Client: The target is a DUF5071 domain-containing protein from Pseudomonadota, possibly a single domain of it: MRSDLAALLPKDKMDTERAKAIIALNHAEVEPLLPALLEWMQDINWPVAQVLQPFLARVGRPLAPHVRNVLETDDDVWKGWVLRHIVAESPELQAMLGGDIERLANHPTPGERAEELDILAKELLA

The starting design is a 90-residue minibinder: MVERKLKVEMKREDFPLPGPPINKGKAYVEDPKVLEETPEKVIVSAILKTEPGYAKKLTEEKLEKIVKRALSPGPEQAKKKPNIKIEELN

Here is the predicted structure of the unmutated complex.
């Protein structure tokens, strides 16, 4: 990521002013930031996460490869926040990630099951 | 909710003072207070609130991740492997 783009990211979890500035960018300007913005969803209780969540839920298709990358980690808590607060509110992401959601519903890891990601995935497929 | 009073040791550079809690989800951290600090580390007391069904599912590793994220300034610090040390009070 270019240093001028990295400077736009929140400085810490309380930096809601930078988060508000980011969500005001047009989609082309924000697309390089999307992977970094998903990292701010690692705890939904961060004030920055609260500002970013509705915006990320509206991004749609450009976010899909980055959500897939999150789902491929072993960070089941992070997966849960992204699924429940972004994917569940985005019909476009649900369509793009249909195979990933089906895998969660039918073949969850033990950690994913502990976070009830299989139950959430089944709800999304219904 | 099940309450657990925690004493948490973490690197000073990884700890900002937390803002007001938003308190969503099956587990969250409330009422963090600095007990001691040196140039290198901070000792924090906090309350972990957990849904009873989720409390039974918490591994030590997941507990540490949740607590570290709640107390860290952001994802860069929250991902660092140098550990917090958690001690349950009482």
């Amino acid at each position: 990521m270019r240093s001028d783009l990295a400077a736009l990211l929140p400085k810490d979890k309380m930096d809601t002013e930078r988060a508000k500035a980011i969500i005001a960018l047009n989609h082309a300007e924000v697309e390089p930031l999307l992977p970094a913005l998903l990292e701010w969803m690692q705890d939904i209780n961060w004030p920055v996460a609260q500002v970013l969540q509705p915006f990320l839920a509206r991004v749609g298709r450009p976010l899909a490869p980055h959500v897939r990358n999150v789902l491929e980690t072993d960070d089941d808590v992070w997966k849960g926040w992204v699924l429940r607060h972004i994917v569940a509110e985005s019909p476009e992401l649900q369509a793009m990630l249909g195979g990933d959601i089906e895998r969660l519903a039918n073949h969850p890891t033990p950690g994913e099951r502990a976070e009830e990601l299989d139950i959430l995935a089944k709800e999304l497929l219904a | 909710m099940v309450e657990r009073k925690l004493k948490v040791e973490m690197k000073r550079e990884d700890f900002p003072l937390p803002g007001p809690p938003i308190n969503k989800g099956k587990a969250y951290v409330e009422d963090p207070k600095v007990l001691e600090e040196t140039p290198e580390k901070v000792i924090v007391s906090a309350i972990l609130k957990t849904e009873p069904g989720y409390a039974k599912k918490l591994t030590e590793e997941k507990l540490e991740k949740i607590v570290k994220r709640a107390l860290s300034p952001g994802p860069e610090q929250a991902k660092k492997k140098p550990n917090i040390k958690i001690e349950e009070l009482n």

Where do they meet?

Consultant: The site includes the target's K13 loop, the stretch from E39 to Q50, and acidic patches around D75 and E115. Binder loops lie against K13 and N45, while its first and second helices bring lysines and an arginine to those patches. All structures and effects here are computed, and none rests on a binding measurement.

Client: What happens with the binder substitutions I22->V and K65->A together?

Consultant: This variant is predicted to bind more weakly. In its loop, V22 still touches the target's N45 and Q50 but no longer reaches P47. On the second helix, A65 gives up the salt bridge to the target's D75. Either loss could be responsible.

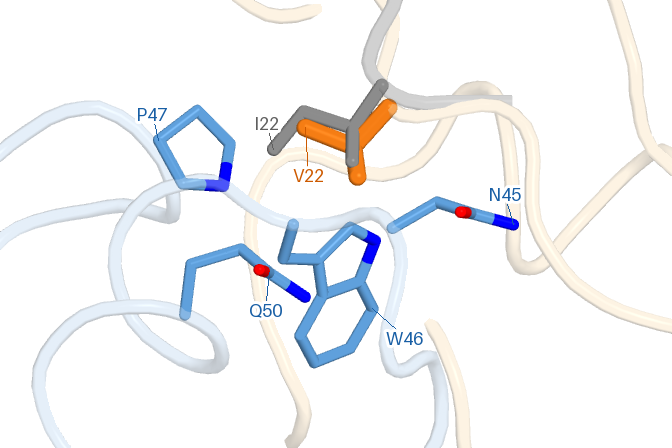
I22->V near target N45, P47 and Q50, with the old side chain gray, the new one orange and target residues blue. In every panel, a dashed line is a polar contact in that particular model; the text goes by what most predictions agree on, which may be fewer bonds.

Client: And I22->L alone?

Consultant: The predicted effect is negative. Leucine also loses the target's P47, and its new backbone hydrogen bond to N45 comes at the expense of binder N23's. Different branching may alter how the loop sits.

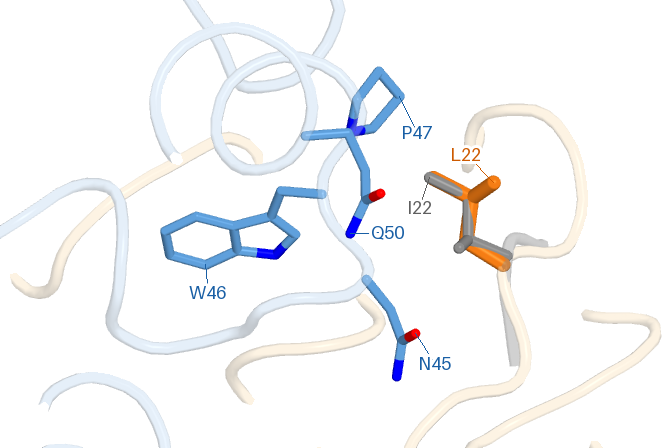
I22->L beside target N45, P47 and Q50.

Client: What about N23->S with D31->E?

Consultant: Binding is predicted to weaken. Binder N23's backbone hydrogen bond to the target's N45 disappears, leaving serine only a glancing contact. That is the likelier cause, since loop position 31 has no lasting target contact either way.

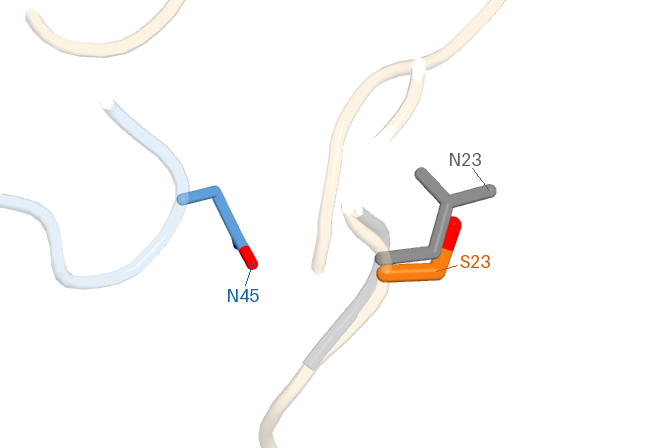
N23->S next to target N45.

Client: How do R69->Y and L71->Q fare on the second helix?

Consultant: They are predicted to bind much more weakly than the start. Tyrosine keeps contact with the target's Q42 and W46, but offers D75 only a hydrogen bond where arginine forms a salt bridge. Position 71 merely grazes the target's K13 throughout, so I suspect the missing charge.

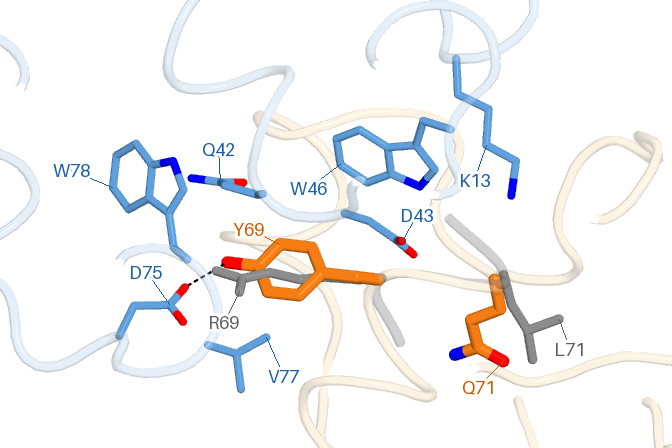
R69->Y and L71->Q with target K13, Q42, W46 and D75.

Client: And the loop substitutions N23->F and P73->K?

Consultant: Predicted binding is essentially unchanged, so the start remains the current lead. F23 adds packing against the target's I44 and H85, and both positions keep their backbone hydrogen bonds, to N45 and K13 respectively. Extra contact need not bring a gain.

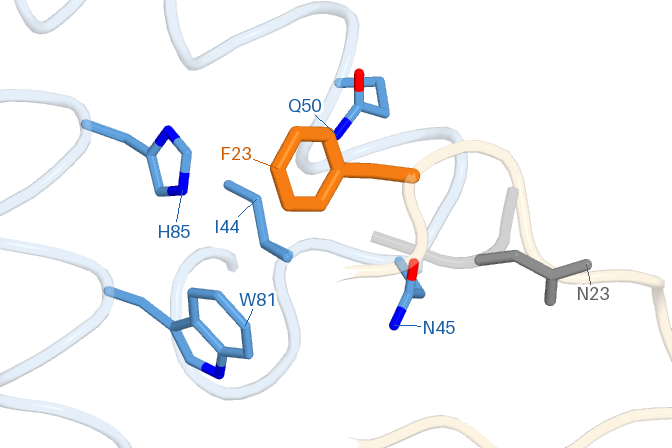
N23->F near target I44, N45 and H85, with the old binder overlaid on the new pose.

Client: What does A70->L with S72->K do?

Consultant: The predicted effect is strongly negative. Both original residues, where the second helix gives way to a loop, hydrogen-bond through their backbones to the target's K13. The variant has no reliable modelled placement, so crowding by the larger side chains is only a guess.

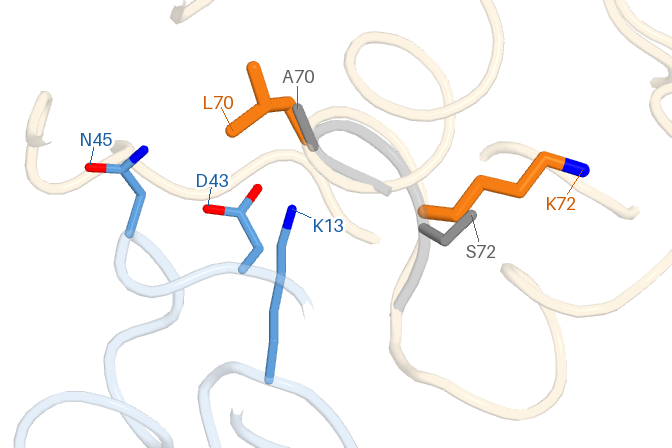
A70->L and S72->K near target K13, D43 and N45.

Client: Suppose A70->L is paired with P73->K.

Consultant: That variant is predicted to bind far more weakly. The backbone bonds to the target's K13 survive and K73 adds contact with D12, although binder K62 loses the target's V77. These contacts explain little, but K73's earlier neutral pairing casts suspicion on leucine.

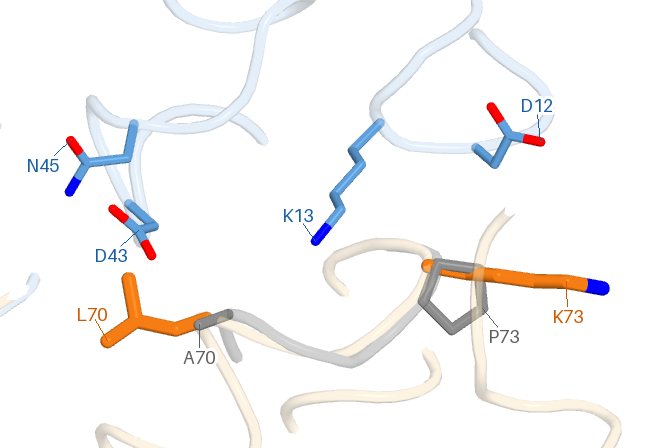
A70->L and P73->K beside target D12 and K13.

Client: What about I22->T?

Consultant: It is predicted to bind more tightly and becomes the current lead. Threonine keeps the target's N45 while letting go of P47 and Q50. Binder P20 now rests against the target's M14 and P47, and binder G19 hydrogen-bonds to K13. A small polar residue may suit N45 and let the loop resettle.

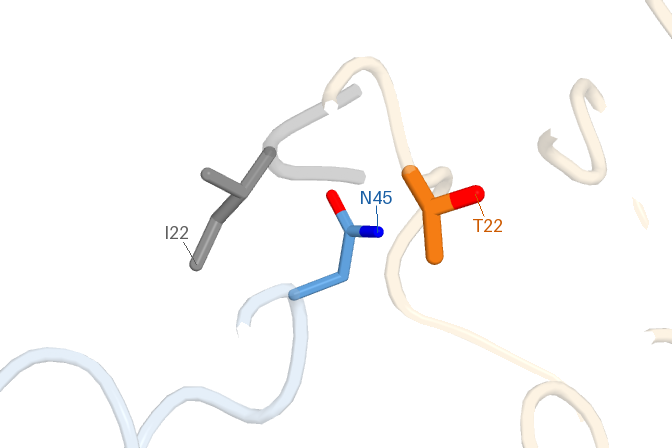
I22->T beside target N45, with the old binder overlaid on the new pose.

Client: What does G74->K do to that design?

Consultant: The predicted effect is large and negative. Glycine, just before the third helix, only brushes the target's W40 and W46. Lysine packs against W40, but binder L17 and G19 lose the target's K13, and P20 loses M14. This turn may need glycine's small size or backbone freedom.

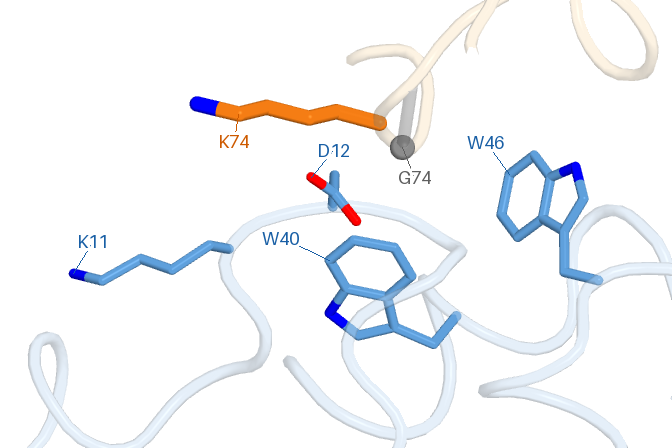
G74->K near target W40 and W46.

Client: And L17->Y with P20->N, in the binder's long loop?

Consultant: They are predicted to bind more weakly than the current lead. Y17 gains the target's M14 but loses D12 and the backbone bond to K13. N20 trades M14 and P47 for N45, W46 and a hydrogen bond to K13, while binder T22 leaves N45. Losing proline's rigidity may contribute.

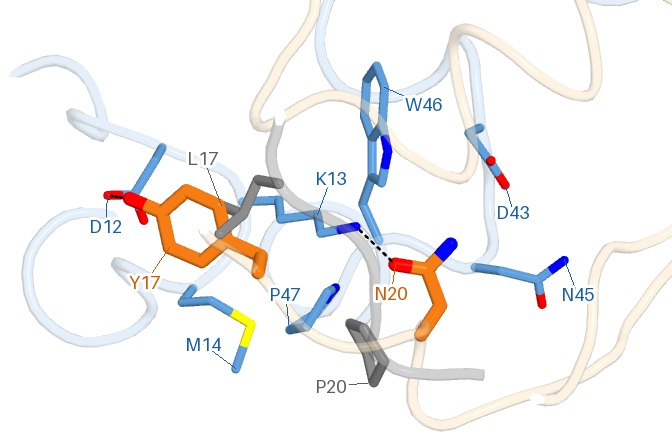
L17->Y and P20->N with target K13, M14, N45 and P47.

Client: How does K24->L compare?

Consultant: Weaker binding is predicted. This loop residue keeps the target's I44 and its backbone bond to N45, but stops packing against N45 and Q50. Binder L17 and G19 also lose the target's K13. Lysine's flexible, polar-tipped chain may fit this edge better.

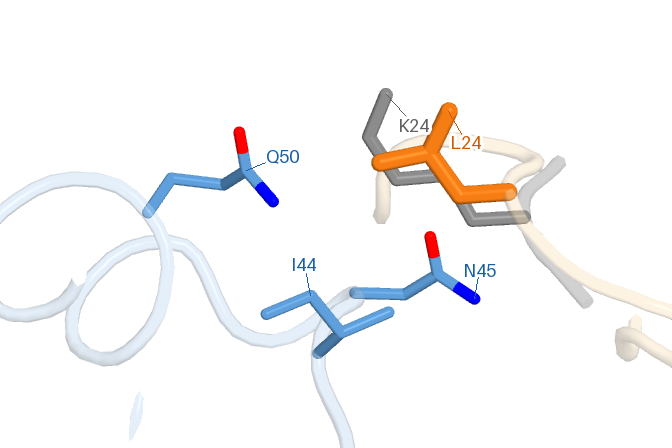
K24->L beside target I44, N45 and Q50.

Client: And K24->W with L71->V?

Consultant: Here the predicted effect is strongly negative. Tryptophan reaches the target's H85 and retains I44 and Q50, yet the backbone bonds from binder L17 and G19 to K13 vanish again. Position 71 stays peripheral. The loop may be displaced, though valine's share is unknown.

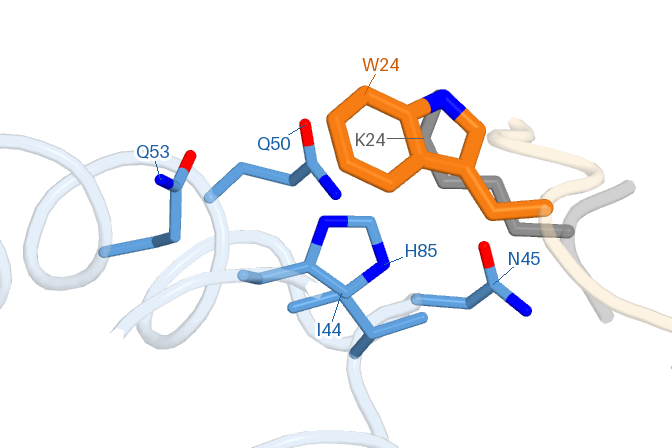
K24->W near target I44, Q50 and H85.

Client: What about R69->E with L71->Y?

Consultant: The pair is predicted to bind much more weakly. Glutamate replaces the salt bridge with a negative charge near the target's D43 and D75, so repulsion is a plausible cause. Y71, like leucine, hardly meets the target's K13.

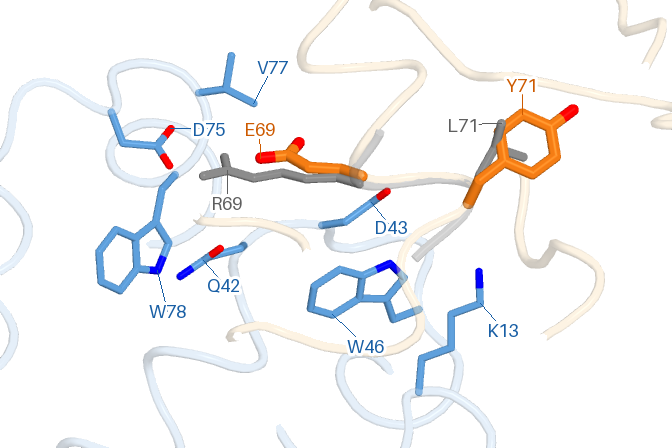
R69->E and L71->Y with target K13, D43 and D75.

Client: How do P16->L and P73->K do together?

Consultant: This variant is predicted to bind more tightly, and both substitutions enter the current lead. Loop residue P16 has no lasting contact, whereas leucine lies against the target's D12, K13 and M14 and takes over binder L17's backbone bond to K13. K73 adds contact with D12. The target's loop appears better enclosed, but neither substitution is isolated.

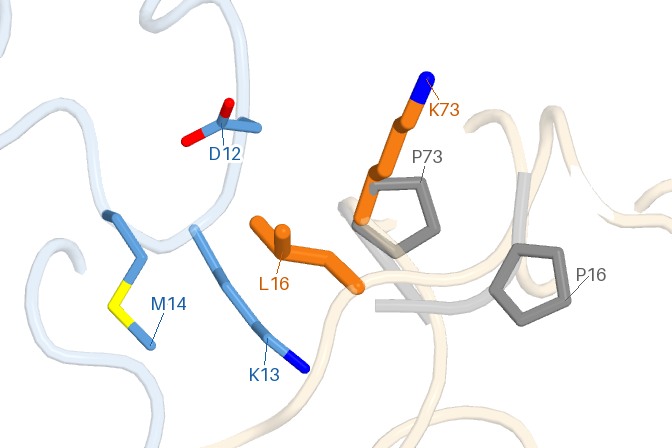
P16->L and P73->K around target D12, K13 and M14.

Client: From there, what about L16->Y with R69->M?

Consultant: Predicted binding weakens sharply. Y16 preserves leucine's contacts, and methionine still lies against the target's Q42 and W46, but the salt bridge to D75 is gone. That again points to arginine's charge, although every replacement of R69 comes with another substitution.

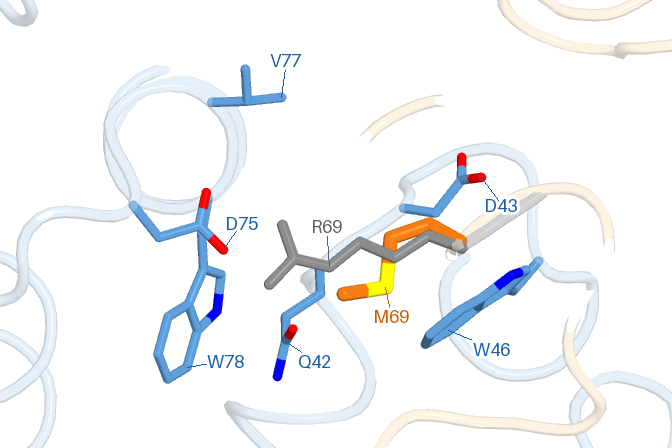
R69->M near target Q42, W46 and D75.

Client: And K62->N with A70->M, both on the second helix?

Consultant: The predicted effect is negative. K62 forms salt bridges with the target's D76 and E115 and hydrogen-bonds to G111's backbone. Shorter, neutral asparagine manages only a hydrogen bond to E115 and contact with V77. M70 keeps its backbone bond to the target's K13, but its bulk may also cost something.

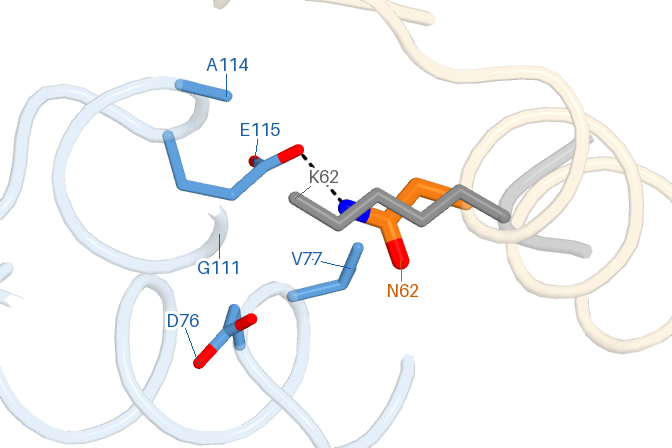
K62->N near target D76, V77, G111 and E115.

Client: Which design is best overall?

Consultant: The one carrying P16->L, I22->T and P73->K. Its interface is modelled with confidence, and it is predicted to bind far more tightly than the start. Its sequence is: MVERKLKVEMKREDFLLPGPPTNKGKAYVEDPKVLEETPEKVIVSAILKTEPGYAKKLTEEKLEKIVKRALSKGPEQAKKKPNIKIEELN

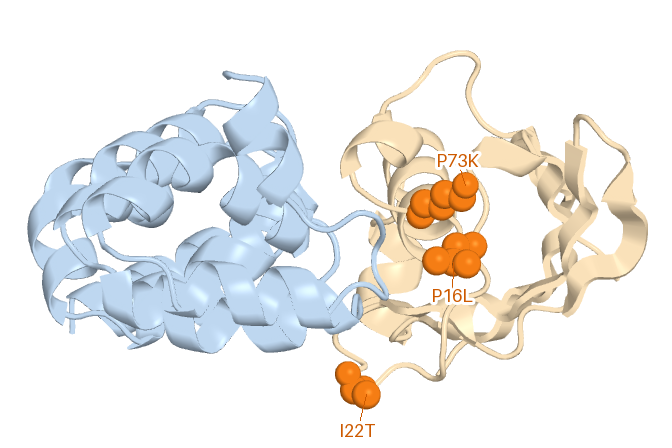
The final complex, with the target pale blue, the binder pale orange and side chains that differ from the start as orange spheres.

Client: So what does this target want from a binder?

Consultant: The predictions favor positive side chains facing its acidic patches: binder R69 and K65 at D75, K62 between D76 and E115, and K26 at E116. Around the target's K13, they favor backbone hydrogen bonds from binder positions 16, 70, 72 and 73, with leucine at 16 and lysine at 73 supported as a pair. At the target's N45, they favor small, polar T22 and a preserved backbone bond from position 23. Binder Y54 against the target's E115, and P75 against W40 and W46, also contribute contacts, though no variant probes them.

They disfavor neutral or acidic replacements for binder R69, bulk at A70 or G74, and hydrophobic replacements for K24. The evidence at 69 and 70 comes only from paired substitutions, so those inferences are less secure.